Mutating a minibinder against bacterial D,D-heptose 1,7-bisphosphate phosphatase

Target sequence: MAHRAVFLDRDGTINEEVGYVNHLDRFYLLPRSAKAIRLLNEHHYKTVVVTNQSGVARGYFPESLVEAVHKKMADLLEREGAHLDGIYYCPHHPHEGEPPYRQRCRCRKPATGLVEEAVRMLDLDLRGSYVVGDRGMDMEFAQAVGVMGVLVLTGYGRGEWEYLRDRWKVKPAYVAEDLYDAAQWIVEQDAK

Starting binder: MNIKDYGLTFEEFKELDYDERSDFLWKYAFEKLGVKPDADPEELRKAIFEVYKMLKEELEKRR

Predicted structure:
């Protein structure tokens, strides 16, 4: 049986946006992120992180740091009774860094390569699935995936929504205060 | 506040790719607002929202 999913941005959606998480101690869950992900777990959504981590290509930190951060993220969520079903990231940049990180790839959002991988690995059904993120790029990503996009006002979201939304090619289906508000809205769509 | 290093209009700022825009926002917060990179997450969050507002006002003046 194929599973519906919520594709989650990491920085500014799950954890505080601090510029670049270049050390484990700079990773902080947002106050209601664990509660939000637990709610999605309880309603049988697969929770799938999809994040651009161009700091690797740009030379700010190695992939090993990204992987350590993702382990910390999963551990913190599990201590709160929440879990992630998949965690995917793009370490590339089309113009910065050195090969193999400098490349035009299919995994950097809004390209859909990481979703395609998650669908195959987790047996996902994109019908009734969502993207949640804090920037206009996440709305473009939602459209490219063929799902509804939900904007959170955490991270960059409030500034981008207030001051840049006239440039947005794709509008969110809902504008949420944080990931928990987004999760509640998503669950309500399905409760009929 | 003065954004000499970039010379951008607000419309040009909006055209930056997402990484470039993030770089600009944090540079502005650290250099012009005196926000420390190791400030509490709540301070960083408030600062980045204020930077959007201040950048819009400053860059529109510069044209």
């Amino acid at each position: 049986m194929a599973h519906r999913a919520v594709f989650l941005d990491r920085d500014g959606t799950i954890n505080e946006e601090v510029g670049y998480v270049n050390h484990l101690d700079r990773f902080y869950l947002l106050p209601r992120s664990a509660k939000a992900i637990r709610l999605l777990n309880e309603h049988h959504y697969k929770t799938v992180v999809v994040t651009n981590q161009s700091g690797v290509a740009r030379g700010y930190f190695p992939e090993s740091l990204v992987e350590a951060v993702h382990k910390k993220m999963a551990d913190l969520l599990e201590r709160e009774g929440a879990h992630l079903d998949g965690i995917y990231y793009c370490p590339h940049h089309p113009h910065e860094g050195e090969p193999p990180y400098r490349q035009r790839c299919r995994c950097r959002k809004p390209a859909t390569g990481l979703v395609e991988e998650a669908v195959r690995m987790l047996d996902l059904d994109l019908r009734g699935s969502y993207v949640v993120g804090d920037r206009g790029m996440d709305m473009e990503f939602a459209q490219a995936v063929g799902v509804m996009g939900v904007l959170v006002l955490t991270g960059y979201g409030r500034g981008e929504w207030e001051y840049l939304r006239d440039r947005w090619k794709v509008k969110p289906a809902y504008v949420a205060e944080d990931l928990y508000d987004a999760a509640q809205w998503i669950v309500e769509q399905d409760a009929k | 506040m003065n954004i000499k290093d970039y010379g951008l209009t607000f419309e040009e700022f909006k055209e930056l790719d997402y990484d470039e825009r993030s770089d600009f926002l944090w540079k502005y917060a650290f250099e012009k607002l005196g926000v420390k990179p190791d400030a509490d997450p709540e301070e960083l969050r408030k600062a980045i929202f204020e930077v959007y507002k201040m950048l819009k006002e400053e860059l529109e003046k510069r044209r």

All structures and outcomes here are computed predictions, and none has been tested experimentally.

1. The first variant changes F to Y at position 49 and K to Y at position 56, both in binder helix 3. F49 lies against target R158, G159, E162 and Y163, and K56 against Y163. The modelled interface improves, and this becomes the working design. Both tyrosines keep the packing, and Y49 adds a hydrogen bond to target E162, a plausible but unisolated source of the gain.

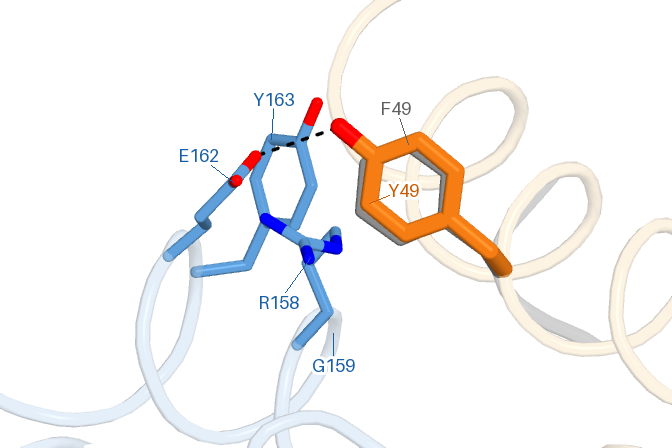
F to Y at position 49 beside target R158, G159, E162 and Y163, with the old side chain gray, the new orange and the target blue. Dashes in these pictures mark polar contacts in a single prediction; the text follows the consensus of the predictions, so the two can differ.

2. The mutations are K to Y at position 14 (helix 1) and Y to D at position 18 (helix 2). K14 touches target L164 and R167 and pairs with D166, while Y18 covers target R135 through M137. Predicted affinity is about level, so the working design stays. Y14 hydrogen-bonds to the target backbone at R167 and W168, and D18 pairs with R135, perhaps offsetting the lost packing and salt bridges.

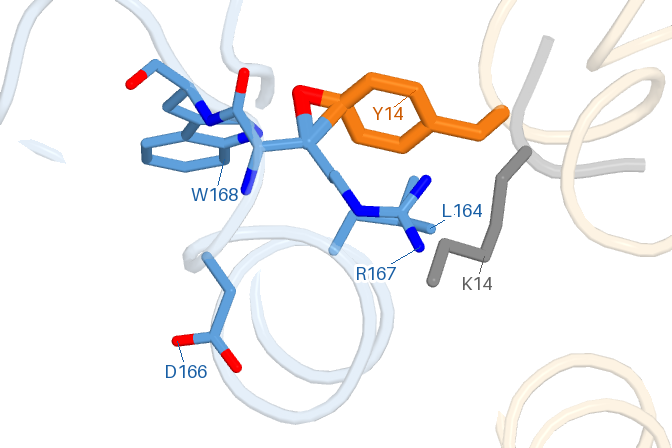
K to Y at position 14, with target L164, D166, R167 and W168.

3. K to Y at position 14 is combined with W to L at position 26, in helix 2. W26 rests on target E17, V18 and G19 and hydrogen-bonds to Y156. The modelled interface is no better or worse, and neither mutation is kept. L26 loses that bond but settles against target G19 and Y20, which may compensate.

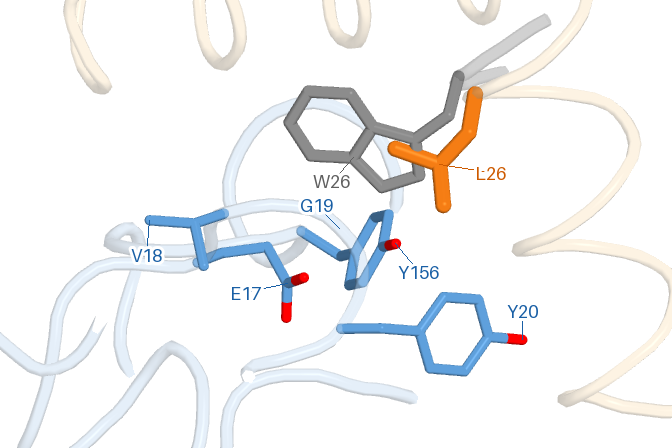
W to L at position 26, with target E17 through Y20 and Y156.

4. This variant takes E to V at position 15, D to N at 19, P to N at 41 and Y to D at 49. E15 (helix 1) pairs with target R167, D19 (helix 2) bonds to target S54, H93 and R108, and P41 (helix 3) meets target E16 and Y28. Y49 lies along the target helix bearing E162. A much weaker binder is expected. No reliable placement emerges, so the cause is unclear, though the mutations remove salt-bridging acids and put a carboxylate near target E162.

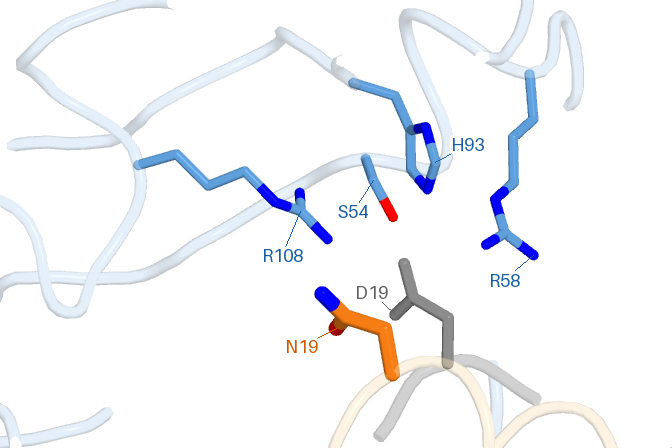
D to N at position 19, with target S54, R58, H93 and R108.

5. Helix 3 receives Y to D at position 52 and Y to L at position 56. Y52 packs against target G159, E160, Y163 and L164 and hydrogen-bonds to E160, while Y56 touches Y163. The modelled interface deteriorates sharply. L56 still reaches target Y163 and D52 bonds to it, but most of the old ring's packing vanishes and binder Y49 loosens too. A short acid probably suits this broad patch near E160 poorly.

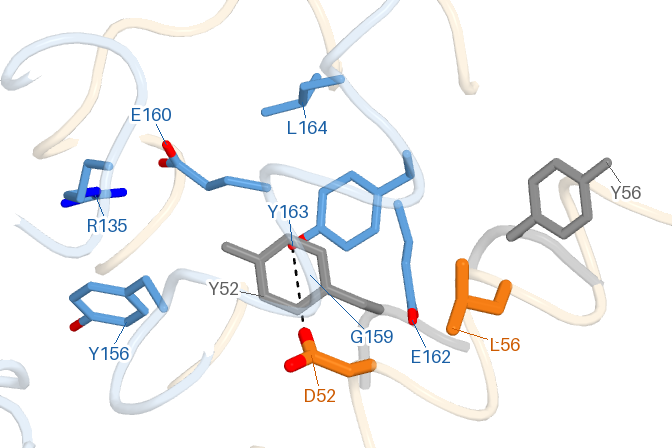
Y to D at position 52 and Y to L at 56, with target G159, E160, Y163 and L164.

6. The mutations are W to Y at position 26, Y to F at 49 and 52, and Y to D at 56. The old residues hydrogen-bond to target Y156, E162 and E160 and pack against Y163, respectively. Together the changes are expected to reduce affinity. Y26 finds hydrogen bonds to target E17 and G19, but the phenylalanines cannot bond to the glutamates. Those missing hydroxyls, or the aspartate replacing a ring at 56, may be responsible.

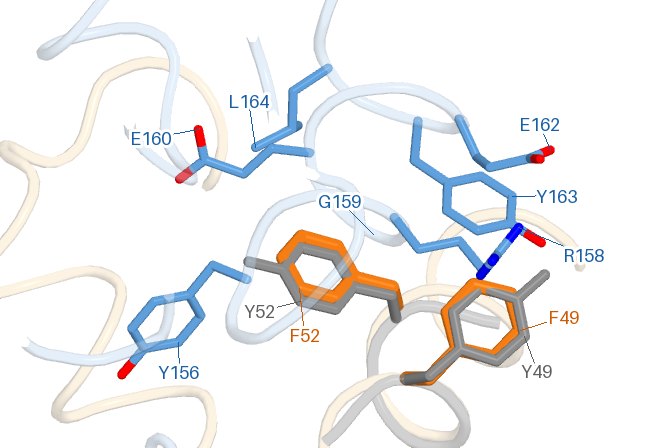
Y to F at positions 49 and 52, with target G159, E160, E162 and Y163.

7. This variant has K to Y at position 14, E to D at 15, D to P at 19 and Y to K at 49. The old residues pair with target D166, R167 and R108 and hydrogen-bond to E162, respectively. It is expected to be a weaker binder. Y14 keeps its packing, but D15 and K49 lose steady contact and P19 only grazes the target. These losses could each contribute.

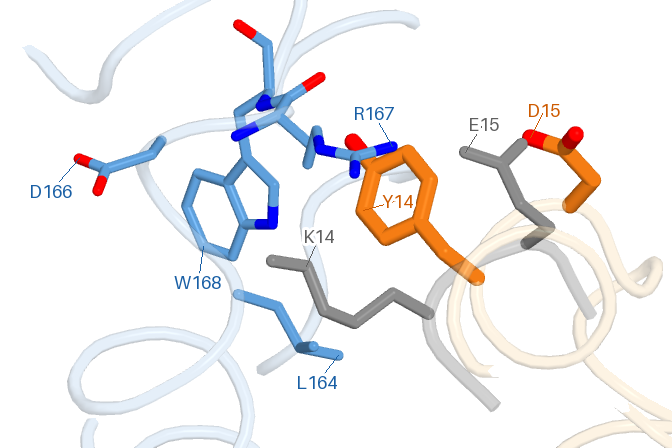
K to Y at position 14 and E to D at 15, with target L164, D166 and R167.

8. The mutations are S to A at position 22, D to A at 23, P to N at 41 and Y to K at 56. In helix 2, S22 hydrogen-bonds to target R135 and Y156, and D23 pairs with target R58. P41 touches target E16 and Y28, and Y56 touches Y163. Predicted affinity falls steeply. N41 and K56 keep those neighbors, whereas the alanines lose their polar bonds, making helix 2 the likelier source of trouble.

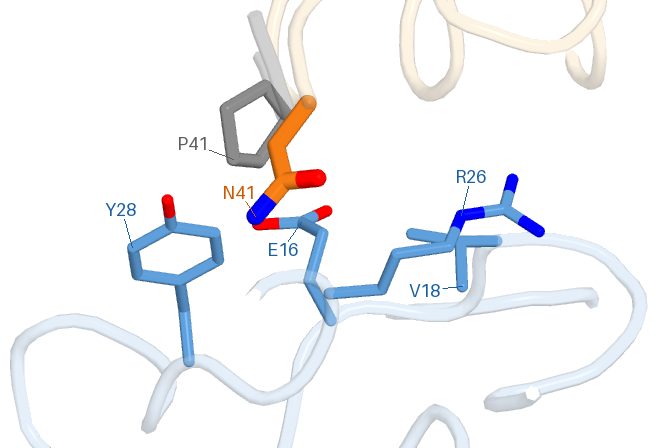
P to N at position 41, with target E16, V18, R26 and Y28.

9. Y to F at position 18 accompanies Y to K at position 52. Y18 covers target R135 through M137, bonding to the M137 backbone, and Y52 spans the patch around target E160. The modelled interface deteriorates badly, leaving no dependable pose to inspect. Since variant 2 tolerates losing Y18, suspicion falls on the missing ring at 52.

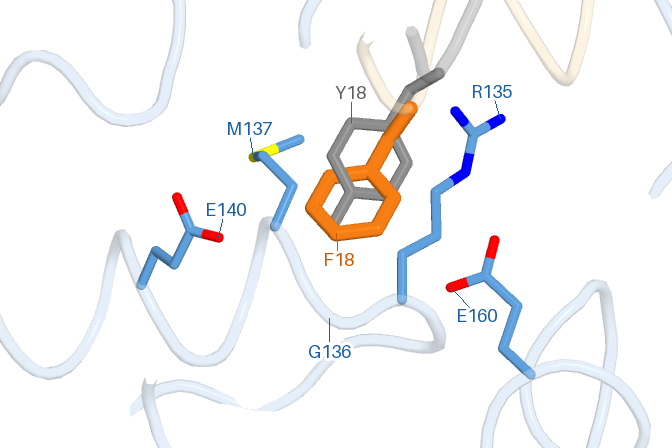
Y to F at position 18, with target R135, G136 and M137.

10. The changes are E to A at position 15, W to F at 26, Y to E at 49 and Y to F at 52. The old residues bond to target R167, Y156, E162 and E160, respectively. A weaker binder is predicted. The phenylalanines still pack but make no hydrogen bonds, and A15 loses contact. E49 merely brushes target R158, possibly repelled by E162.

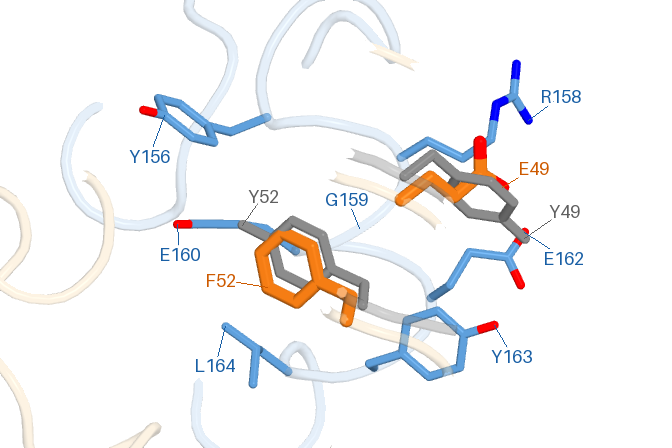
Y to F at position 52 and Y to E at 49, with target R158, E160, E162 and Y163.

11. This variant changes L to K at position 25 (helix 2) and L to Q at position 44 (helix 3). The leucines touch target Y156 and V18, respectively. The pair is expected to reduce affinity. K25 still meets Y156 but brings positive charge near target R135, and Q44 hardly reaches V18. Both sites seem to prefer nonpolar side chains.

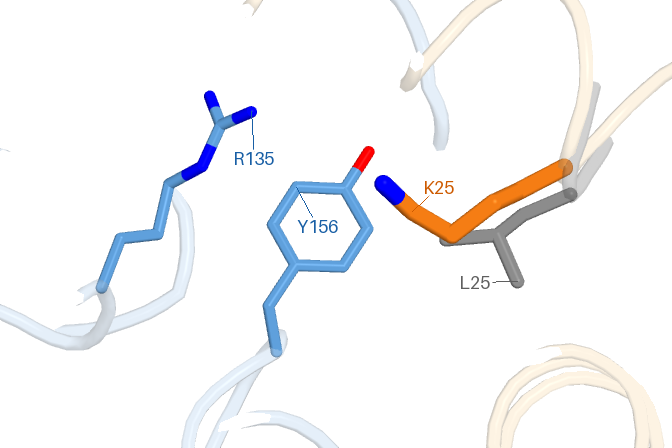
L to K at position 25, with target R135 and Y156.

12. W to L at position 26 returns, with R to Y at position 45 in helix 3. W26 bonds to target Y156, and R45 pairs with target E16. The modelled interface deteriorates. L26 shifts as before, while Y45 contacts target L153 through G155 and R158. Variant 3 tolerates L26, so losing the E16 salt bridge may matter, as may the loss of binder S22's bond to target Y156.

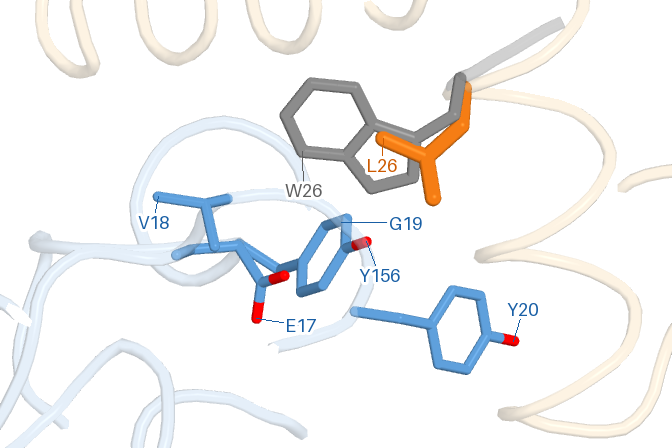
W to L at position 26, with target E17 through Y20 and Y156.

13. K to Y at position 14 is joined by D to Q at position 19. K14 pairs with target D166, and D19 bonds to target S54, H93 and R108. Expected affinity hardly moves, and the working design is retained. Y14 lies against target R167, while Q19 keeps the S54 bond and leans on R58, suggesting that charge at 19 is not essential.

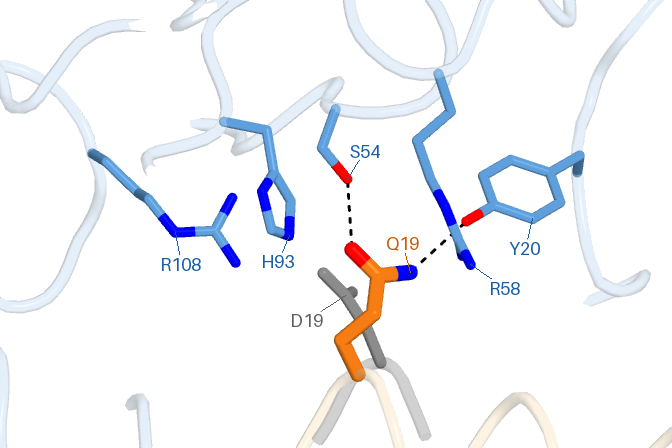
D to Q at position 19, with target S54, R58, H93 and R108.

14. The mutations are F to L at position 10, K to Y at 14, Y to D at 18 and L to Y at 59. F10 (helix 1) skims target Y163 and L164, and L59 (helix 3) has no stable contact. K14 and Y18 sit at target R167 and R135. The combination is expected to enhance affinity and becomes the working design. L10 packs against target L164, Y14 bonds to the R167 backbone, D18 pairs with R135 and Y59 grazes R167. Binder D17 also gains a salt bridge to target R108. Because Y14 and D18 together are neutral in variant 2, L10, Y59 or both probably tip the balance.

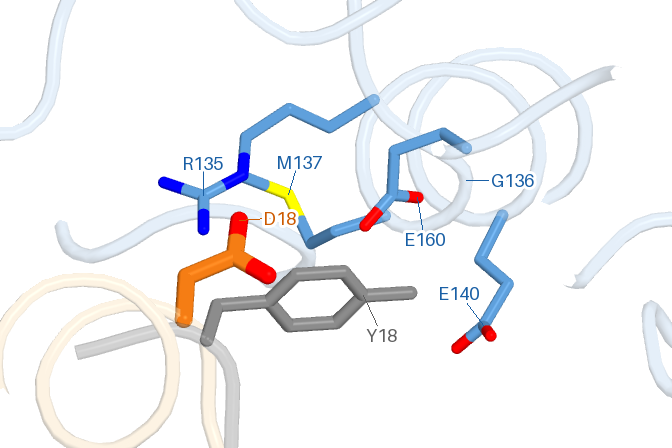
Y to D at position 18, with target R135, G136 and M137.

15. This variant takes R to V at position 21, L to I at 25, D to G at 38 and I to L at 48. R21 (helix 2) pairs with target E160, L25 and I48 (helix 3) touch target Y156, and loop residue D38 skims target R26. The modelled interface deteriorates. G38 and L48 keep similar contacts, but I25 leaves Y156 and V21 loses the salt bridge. Binder D18 also ends up near target E160, a repulsion that R21 may have screened.

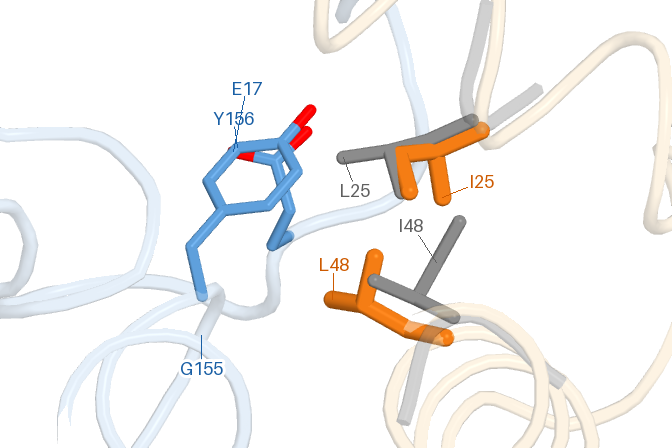
I to L at position 48 and L to I at 25, with target E17, G155 and Y156.

16. Helix 2 receives D to Y at position 19 and S to F at position 22. D19 bonds to target S54, H93 and R108, and S22 to target R135 and Y156. A far weaker binder is expected. Y19 still bonds to R108, but F22 moves to target G19 and Y20, and binder D17 and D18 lose contacts. The rings probably crowd this polar site.

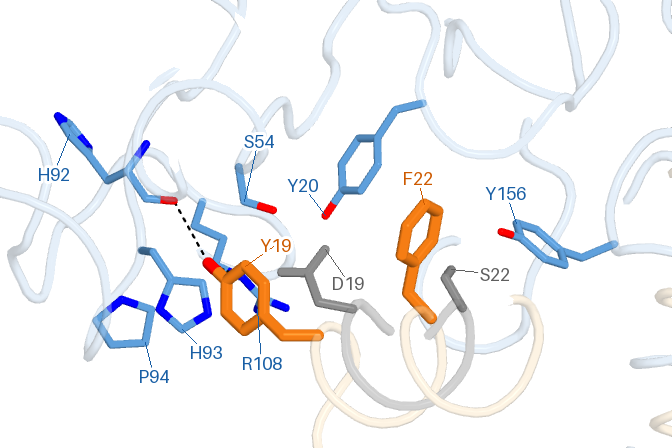
D to Y at position 19 and S to F at 22, with target S54, H93, R108 and Y156.

17. The mutations are W to Y at position 26 and Y to F at position 49. W26 hydrogen-bonds to target Y156, and Y49 to target E162 and Y163. The modelled interface holds steady, and neither is adopted. Y26 bonds to target E17 and G19, while F49 keeps its packing. The hydroxyl at 49 seems dispensable here, which points to positions 52 and 56 for the loss in variant 6.

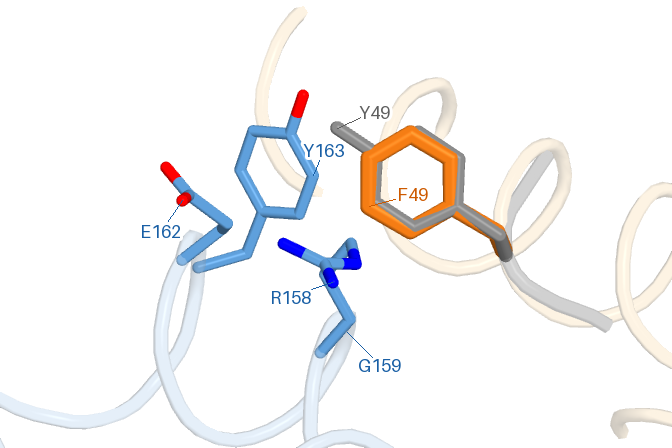
Y to F at position 49, with target R158, G159, E162 and Y163.

18. This variant has L to A at position 10, F to W at 13, D to R at 19 and S to V at 22. In helix 1, L10 and F13 touch target L164. D19 pairs with target R108, and S22 bonds to target R135 and Y156. The changes are expected to reduce affinity greatly. W13 keeps its contact, but A10 loses touch, V22 cannot hydrogen-bond through its side chain, and R19 sits near target R58, where repulsion is likely.

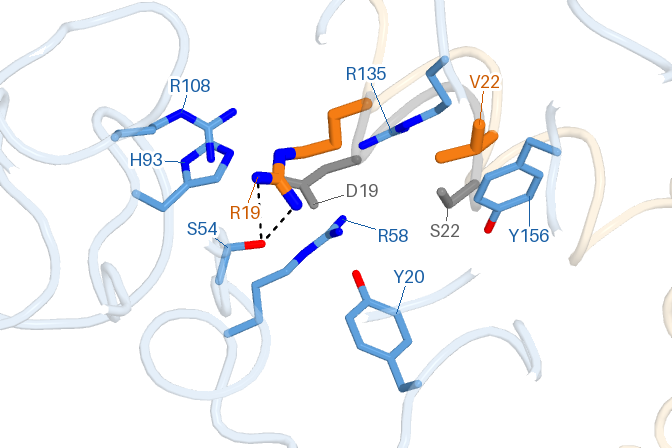
D to R at position 19 and S to V at 22, with target R58, R108, R135 and Y156.

The best design is variant 14, which carries L10, Y14, D18, Y49, Y56 and Y59. Its interface is confidently modelled, and it is expected to be a much stronger binder than the start.

Final binder: MNIKDYGLTLEEFYELDDDERSDFLWKYAFEKLGVKPDADPEELRKAIYEVYKMLYEEYEKRR

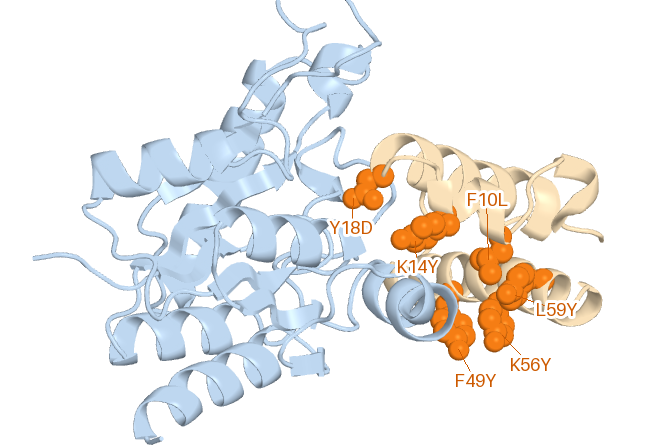
The final complex, with the target pale blue, the binder pale orange and side chains that differ from the start as orange spheres.

The predictions favor a polar face on binder helix 2, with acids at positions 17, 18, 19 and 23 facing target R108, R135 and R58, although glutamine appears acceptable at 19. They also favor a small hydrogen-bonding serine at 22 and an arginine at 21 for target E160. On helix 3, they favor tyrosine at 52 and aromatic rings at 49 and 56, covering target R158 through L164. Nonpolar binder residues suit the remaining patches: 10 and 13 against target L164, 25 and 48 against Y156, and 44 against V18. Position 26 accepts some variety.

Variants predicted to bind more weakly include those with charge at 49 or 52, positive charge at 19 or 25, or any tested replacement of S22 or Y52. These mutations always come with others, so their individual costs remain inferences.